# Tuning a minibinder against the UPF0225 protein NCTC10616_02018

The target was the UPF0225 protein NCTC10616_02018 from Pseudomonadota, or possibly one domain of it. Its site combined a helical stretch of acidic and aromatic residues with neighboring strands and proline-containing loops.

Target sequence: MNTHHTPPCPCGSGTSYAGCCRPLHLRHILPATAETLMRARYSAYVLHLIDYIVATTVPAQQAFLDAAELMQWSIGTEWLGLNVIAHRNFGKQHAQVEFEACFRDGQHRSAHHELSGFVNIGGQWYFIDPTVPHPAMKQPCICGSGKKFKACCGKYLQPAA

Starting 72-residue minibinder: NEDEELLEILLRYIRRSASSVREFREEYATTEESRQRVIDVISRAIESSPPKSFTQFELFQLRRVLRYLRSQ

Folding the sequences together gives this model.
Amino acid sequence: MNTHHTPPCPCGSGTSYAGCCRPLHLRHILPATAETLMRARYSAYVLHLIDYIVATTVPAQQAFLDAAELMQWSIGTEWLGLNVIAHRNFGKQHAQVEFEACFRDGQHRSAHHELSGFVNIGGQWYFIDPTVPHPAMKQPCICGSGKKFKACCGKYLQPAA
Amino acid sequence: NEDEELLEILLRYIRRSASSVREFREEYATTEESRQRVIDVISRAIESSPPKSFTQFELFQLRRVLRYLRSQ
């Protein structure tokens, strides 16, 4: 802890970065919930910690991510805030987090409403990226459980009904 | 003009949310022919001279769609 108060966490939790997302970004602790992971991923985008974004995406999906493009977007965007609307658990292994992220992109102010899916693999939460290739619906799930993708993580590629 | 309409449709999906881009693909890129058409439309728009004006988010998502479709 330094001799002055650390800046507030970019995730909008109301606490300092040092007391909120920093220990997660340093990998000292794992997020206890999907919401905590989502907040840490938002803060990582604000702080340009793209390795954290990649490492916290479902491992089977990580090879489809382009770290340079993620960095470009992270750096080129003025991040204006995060509002977490809801967090729902689905059994022990899945969750969804509904949120609104605000940013300025050049002279344009944008707000994006998202419903993101998450999966717990081996005690660790991961983001399920809906924008990268996925297995066929009847093939084994990306989480490594052996369940069919349709009946497992595939349920969380779509917005909830 | 048809190509411009398809691009504008894709941009409307992108502006809604990152996750809605998958819905675009499932509606507008369902055949080899339609997939290749979307690839061509995005490629020409990104590489046009003079460049089309896109926000950083739009450009980011357009590149991701292009990479996805080319990998199929």

Nothing was measured experimentally; all structures and binding effects were computational predictions.

Initially, binder helix 4 laid F57 and F60 against target W73, while its R64 formed a salt bridge with target D129 and its R67 paired with target D66 and E69. On binder helix 2, A18 and S19 hydrogen-bonded to target E114, and R22 reached target L157 and Q158. Each variant was made from the best design so far, the baseline, and compared with it. All mutations were in the binder.

## 1. I14→K + R67→S

This variant was predicted to bind far worse and was dropped. No reliable complex emerged, leaving only the old contacts to reason from. I14, on helix 1, had merely grazed target H112, whereas R67 had engaged target D66 and E69. A short, neutral serine could not replace those salt bridges, although the new lysine may also have contributed.

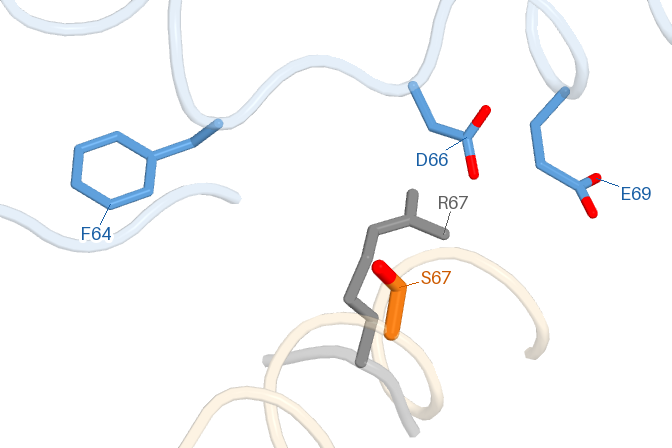
Binder R67→S with target F64, D66 and E69, showing the old side chain in gray, the new one in orange and target residues in blue. Each close-up shows one of several predicted models, with close polar atoms joined by dashes; the text follows the consensus of the predictions, so the two can differ.

## 2. R63→W + Q72→W

Introducing these tryptophans was computed to be unfavorable, so the baseline stood. Binder R63, on helix 4, had lightly touched target E69 and Q72, and the binder's own terminal Q72 had brushed target P133. The variant could not be placed with confidence, and such marginal contacts did little to explain why.

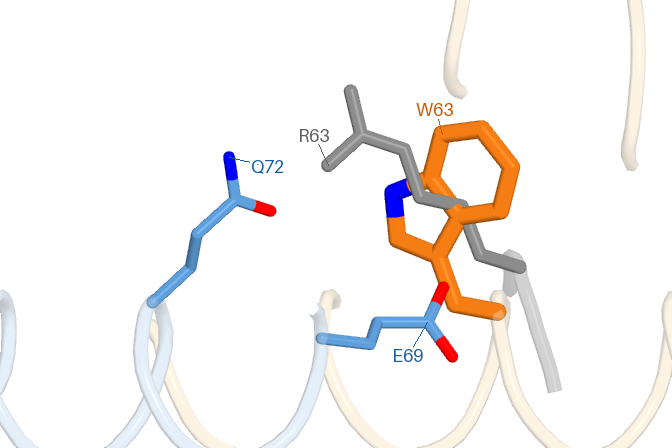
Binder R63→W beside target E69 and Q72.

## 3. F57→W + Q61→Y

The pair was predicted to bind better and became the baseline. W57 kept the phenylalanine's contacts with target W73 and H112 and extended to target F103 and E114. Y61 rested on target T131, where glutamine had found no lasting partner. The larger aromatic surface on helix 4 plausibly outweighed the loss of hydrogen bonds from the residue 57 backbone to target D105 and from binder R22 to target Q158.

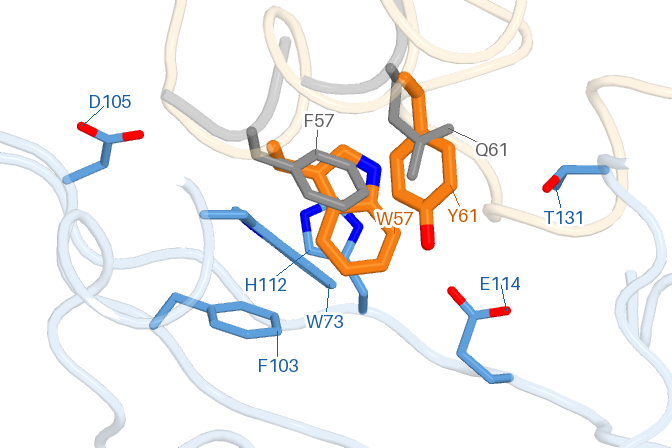
Binder F57→W + Q61→Y among target W73, F103, D105, H112, E114 and T131.

## 4. S19→Q + Y61→L

Tighter binding was predicted, and both mutations were carried forward. S19 had lain against target P130. The longer glutamine kept that contact, hydrogen-bonded to the target backbone at L115, Y156 and Q158, and nestled along target L157 to P159. Since L61 only skimmed target T131 and binder F60 lost touch with target E69, Q19 seemed the likelier source of the gain.

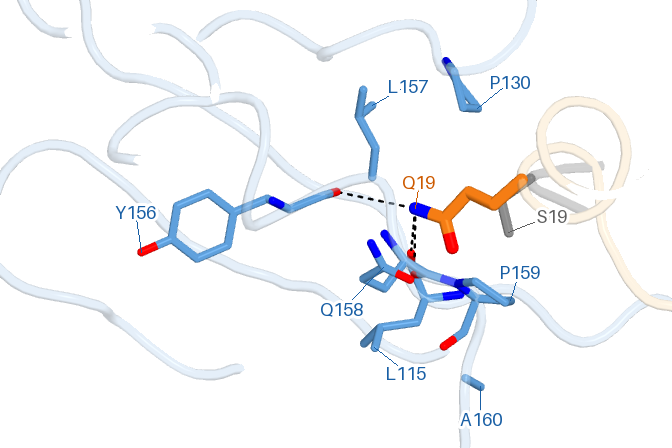
Binder S19→Q with target L115, P130 and the Y156 to A160 stretch.

## 5. R16→E + Q19→E

These mutations were computed to be strongly unfavorable and were discarded. E19 still met target P130, but it lost the glutamine's hydrogen bonds and brought negative charge close to target E114. The backbone bond from binder A18 to E114 also disappeared. Position 16, on helix 1, gave up only faint contacts with target H112 and H113. Repulsion and the missing amide donor at position 19 offered the simplest explanation.

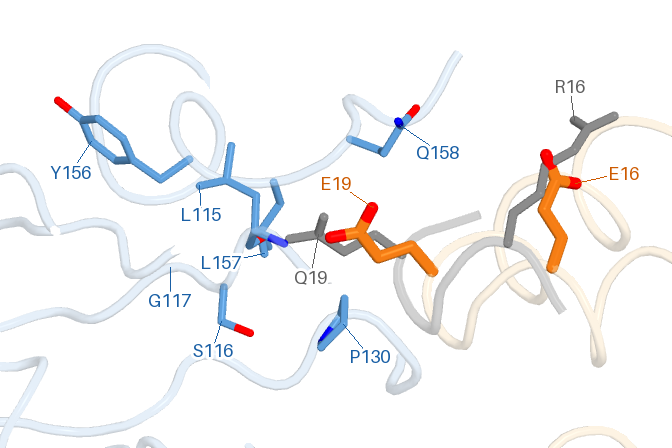
Binder R16→E + Q19→E with target L115, P130, Y156, L157 and Q158.

## 6. Q56→L + L61→Q

The prediction was for much weaker binding, and the baseline held. Q56, at the start of helix 4, had leaned on target G76, while L61 had scarcely reached target T131. No dependable pose was obtained. Glutamine at 61 had been tolerated in the starting design, which cast more suspicion on leucine at 56.

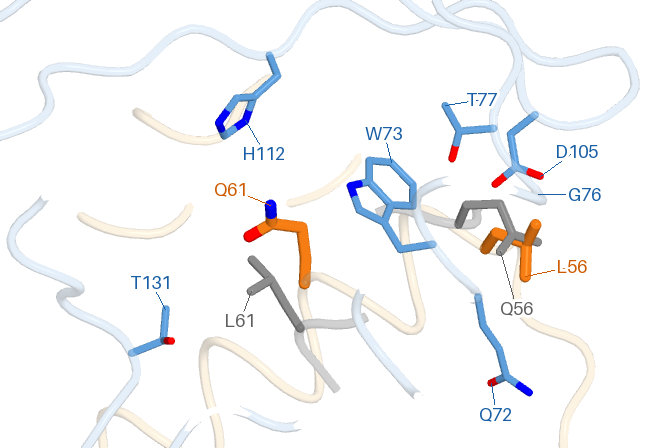
Binder Q56→L + L61→Q near target W73, G76, D105 and T131.

## 7. A18→L + R63→E

This combination was predicted to bind far worse and was set aside. In the baseline, the A18 backbone had hydrogen-bonded to target E114, and R63 to target Q72. The variant's placement was uncertain, but a glutamate facing the helix that carried target E69 could reasonably have been repelled. The leucine's effect could not be separated here.

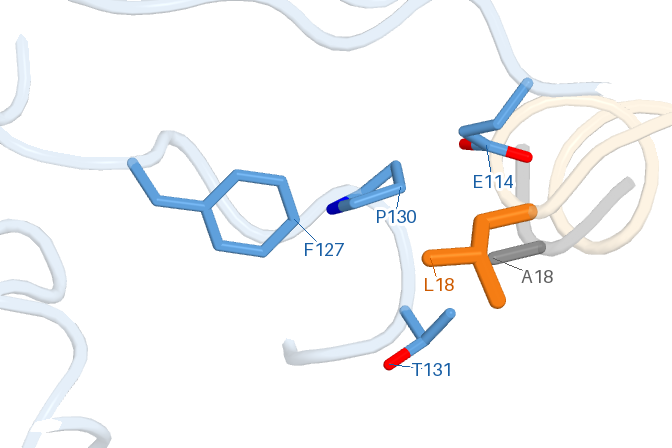
Binder A18→L beside target E114, F127, P130 and T131.

## 8. Q56→P + Y68→V

Together these were computed to be favorable, giving a new baseline. P56 stayed against target G76, and V68 kept target P133 while releasing V132. Binder F60 and R63 both settled onto target E69, although Q19 lost target L115 and P159, and W57 lost target F103. Proline often suits a helix's first turn, so the pair may have seated helix 4 better without adding contacts of its own.

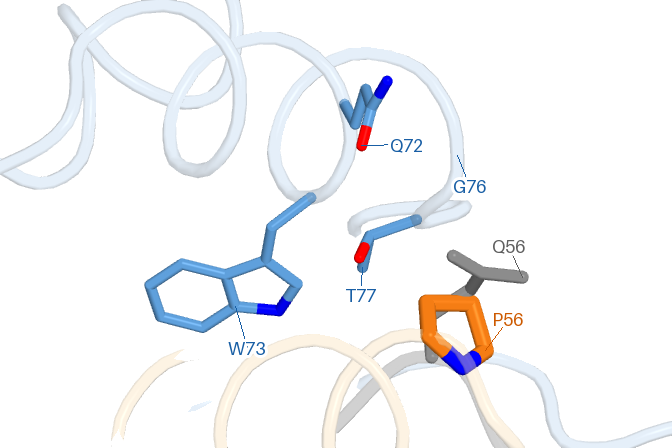
Binder Q56→P with target Q72, W73, G76 and T77.

## 9. A18→L + E32→P

Predicted binding was essentially unchanged, and neither mutation was kept. Alanine had by now only loose contact with target E114, P130 and T131; leucine fitted against them and made a backbone hydrogen bond to E114. Position 32 had no persistent target contact before or after. Either the added packing was worth little, or a proline in helix 3 offset it.

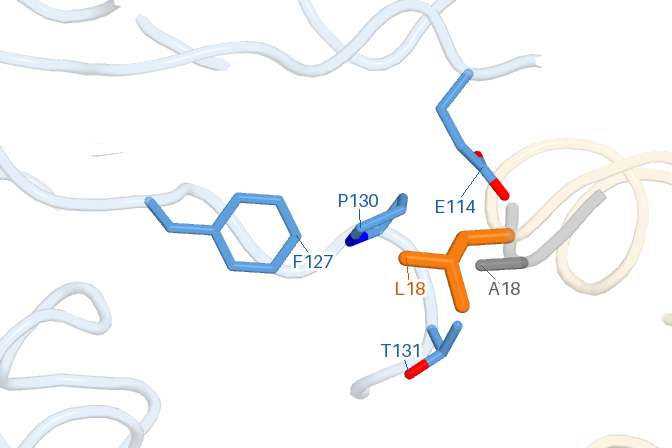
Binder A18→L amid target E114, F127, P130 and T131.

## 10. P56→L + L61→D

The variant was predicted to bind much more weakly and was rejected. The binder shifted, with L56 engaging target D105 instead of G76, and W57 picking up target W79, A101 and F103. Meanwhile F60 and R63 left target E69, R63 lost its bond to target Q72, and D61 hardly reached target T131, which leucine had contacted. The new contacts apparently could not repay a looser hold on the target helix, and the added charge may have cost something too.

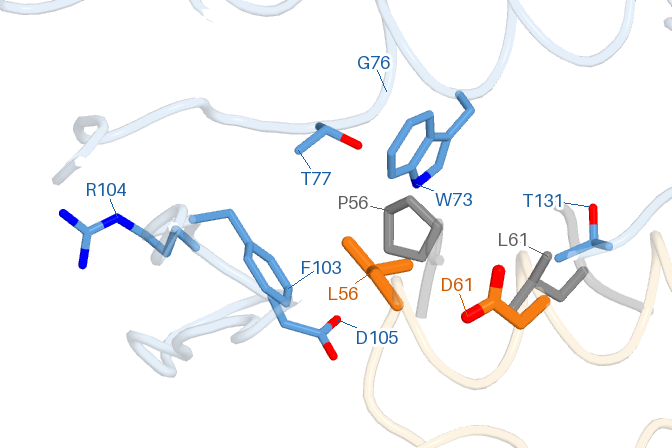
Binder P56→L + L61→D with target W73, G76, F103, D105 and T131.

## 11. F60→I + R64→K

Weaker binding was predicted for this pair, leaving the baseline in place. I60 retained target E69 and W73 but no longer reached L70. K64 preserved the salt bridge to target D129 and the hydrogen bond to T131, yet lost target V132. Binder P56 also came away from target G76. Hydrophobicity and charge were conserved, suggesting that side-chain size and shape mattered in the middle of helix 4.

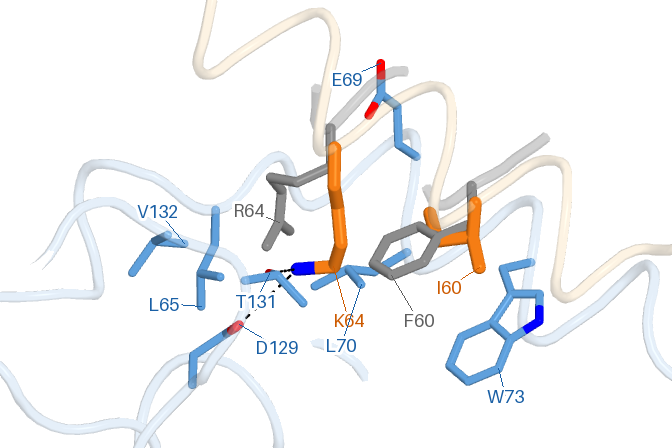
Binder F60→I + R64→K among target E69, L70, W73, D129, T131 and V132.

## 12. R64→H + R67→Y

Replacing both arginines was computed to be highly unfavorable, and they were retained. R64 had engaged target D129, T131 and V132, while R67 had bridged to target D66 and bonded to the backbone of target F64. There was no trustworthy model of the new contacts. Tyrosine is neutral and histidine mostly so, making lost charge complementarity a likely cause.

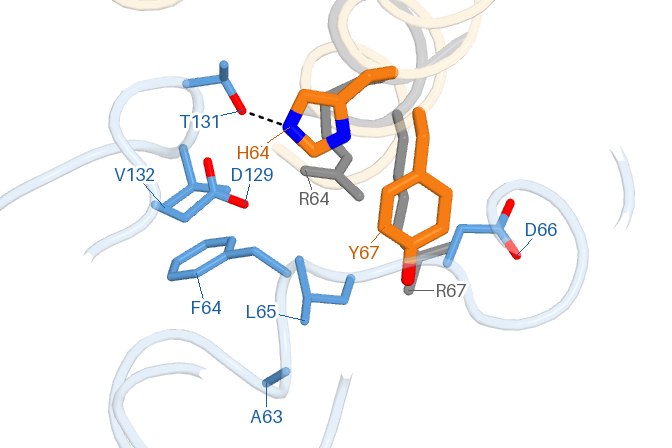
Binder R64→H + R67→Y with target F64, D66, D129, T131 and V132.

## 13. T55→K + R63→N

This variant was predicted to bind about as well as the baseline, which stayed. K55, in the loop before helix 4, added a salt bridge to the existing contact with target D105. N63 remained against target E69 but lacked the hydrogen bond to target Q72. The gain and loss may have canceled, or both may have been minor.

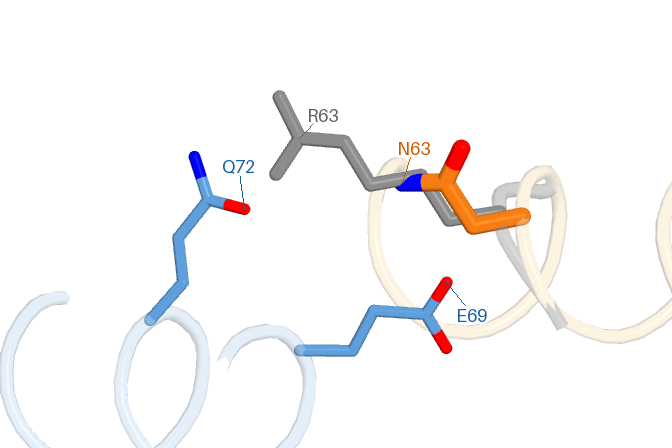
Binder R63→N next to target E69 and Q72.

## 14. T55→H + R63→N

The computed effect was again neutral, and the pair was not adopted. H55 touched target F103 as well as D105, binder P56 gained target W73, and N63 again gave up the bond to target Q72. Taken with the preceding variant, this suggested some latitude at both mutated positions.

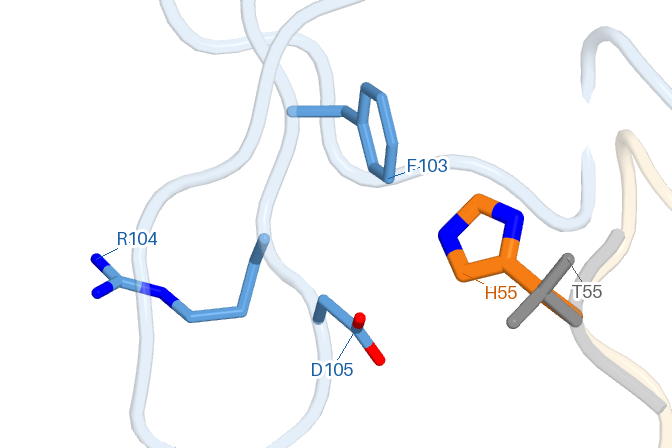
Binder T55→H alongside target F103, R104 and D105.

## 15. R22→L + R67→T

With these mutations the binder was predicted to bind worse, so neither was kept. L22 lay against target H134 and L157 but lost the arginine's hydrogen bond to H134, which binder E26 now supplied. T67 bonded to target E69 in place of target F64 and D66, and binder R64 switched its salt bridge from target D129 to E69. That rearrangement along helix 4 could have accounted for the decline.

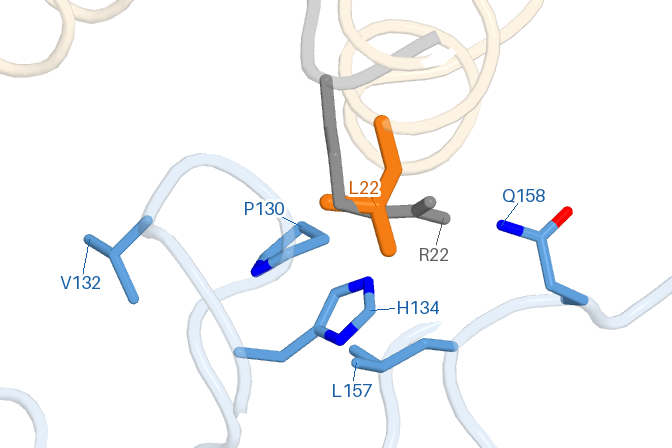
Binder R22→L with target P130, V132, H134, L157 and Q158.

## 16. A18→D + P56→Y

Far weaker binding was predicted, and the baseline was unchanged. Without a credible bound arrangement, the reasons remained tentative. A18 had sat loosely by target E114, P130 and T131, an unwelcoming place for another carboxylate. Tyrosine may also have been too bulky where proline had fitted against target G76.

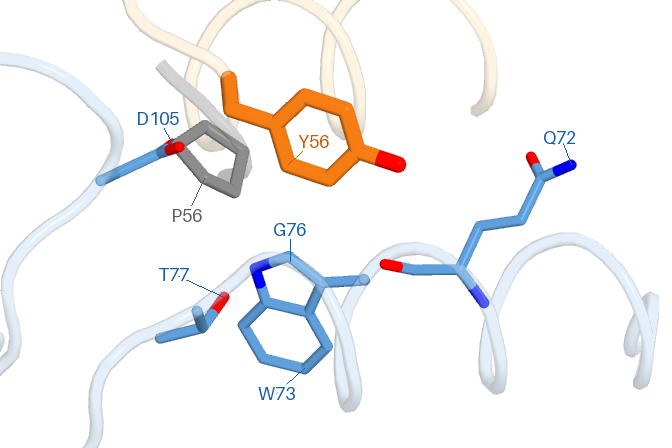
Binder P56→Y near target Q72, W73, G76, T77 and D105.

## 17. A18→L + R25→M

This helix 2 pair was predicted to bind more tightly and became the baseline. L18 replaced alanine's glancing contacts with packing against target F127, P130 and T131, plus a backbone hydrogen bond to target E114. Binder R22 also gained target P130. M25 surrendered the arginine's bond to the target T131 backbone and only brushed that residue. Filling the nonpolar patch probably helped, but A18→L had been neutral alongside E32→P, so it could not take sole credit.

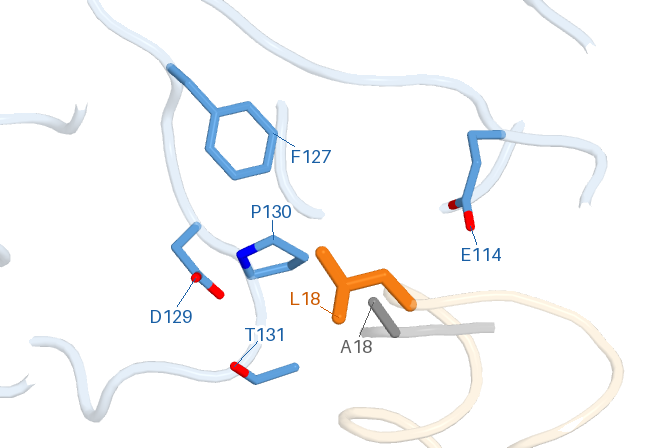
Binder A18→L with target E114, F127, D129, P130 and T131.

## 18. R16→M + L18→V

The change was computed to be unfavorable and was not retained. M16 remained peripheral, just grazing target H113. V18 kept the backbone bond and lay against target E114 and P130, but fell short of F127 and T131. Binder V21 also lost target T131, and R22 exchanged its packing against target P130 and L157 for a bond to the target V132 backbone. The shorter, branched valine appeared to fill this patch less well than leucine.

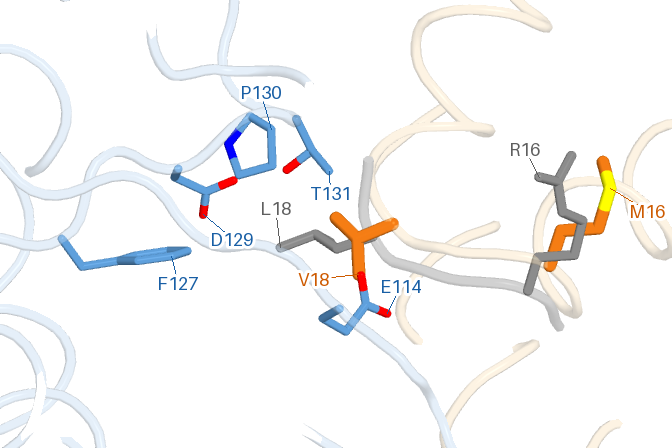
Binder R16→M + L18→V with target E114, F127, D129, P130 and T131.

## The final design and what the target favored

Variant 17 was the best overall and was predicted to bind far better than the start, with a confidently modeled interface. It carried A18→L + S19→Q + R25→M + Q56→P + F57→W + Q61→L + Y68→V.

Final sequence: NEDEELLEILLRYIRRSLQSVREFMEEYATTEESRQRVIDVISRAIESSPPKSFTPWELFLLRRVLRVLRSQ

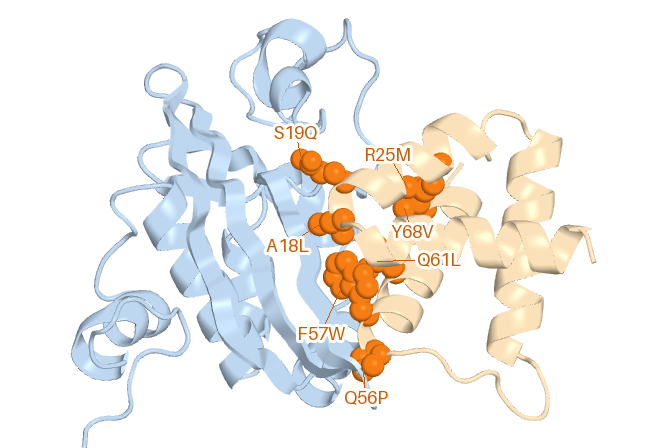
The whole final complex, with the target in pale blue, the binder in pale orange and side chains that differ from the start as orange spheres.

Because mutations came in pairs, preferences at single positions remained inferences. On binder helix 4, the predictions favored large aromatics: W57 against target W73 and H112, and F60 against target E69, L70 and W73. They also favored arginine at 64 for target D129 and T131, and at 67, where the final contacts were with target F64. Compact P56 suited target W73 and G76, and V68 sufficed against target F64 and P133.

On binder helix 2, they favored leucine at 18 for target F127, P130 and T131, neutral glutamine at 19 beside target P159, and R22 along target P130 and L157, supported by V21 on target T131. Binder positions 55 and 63 tolerated some polar substitutions.

The predictions argued against acidic residues at binder positions 18, 19, 61 and 63, against leucine or tyrosine at 56, and against trimming L18 or F60 or replacing R64 or R67.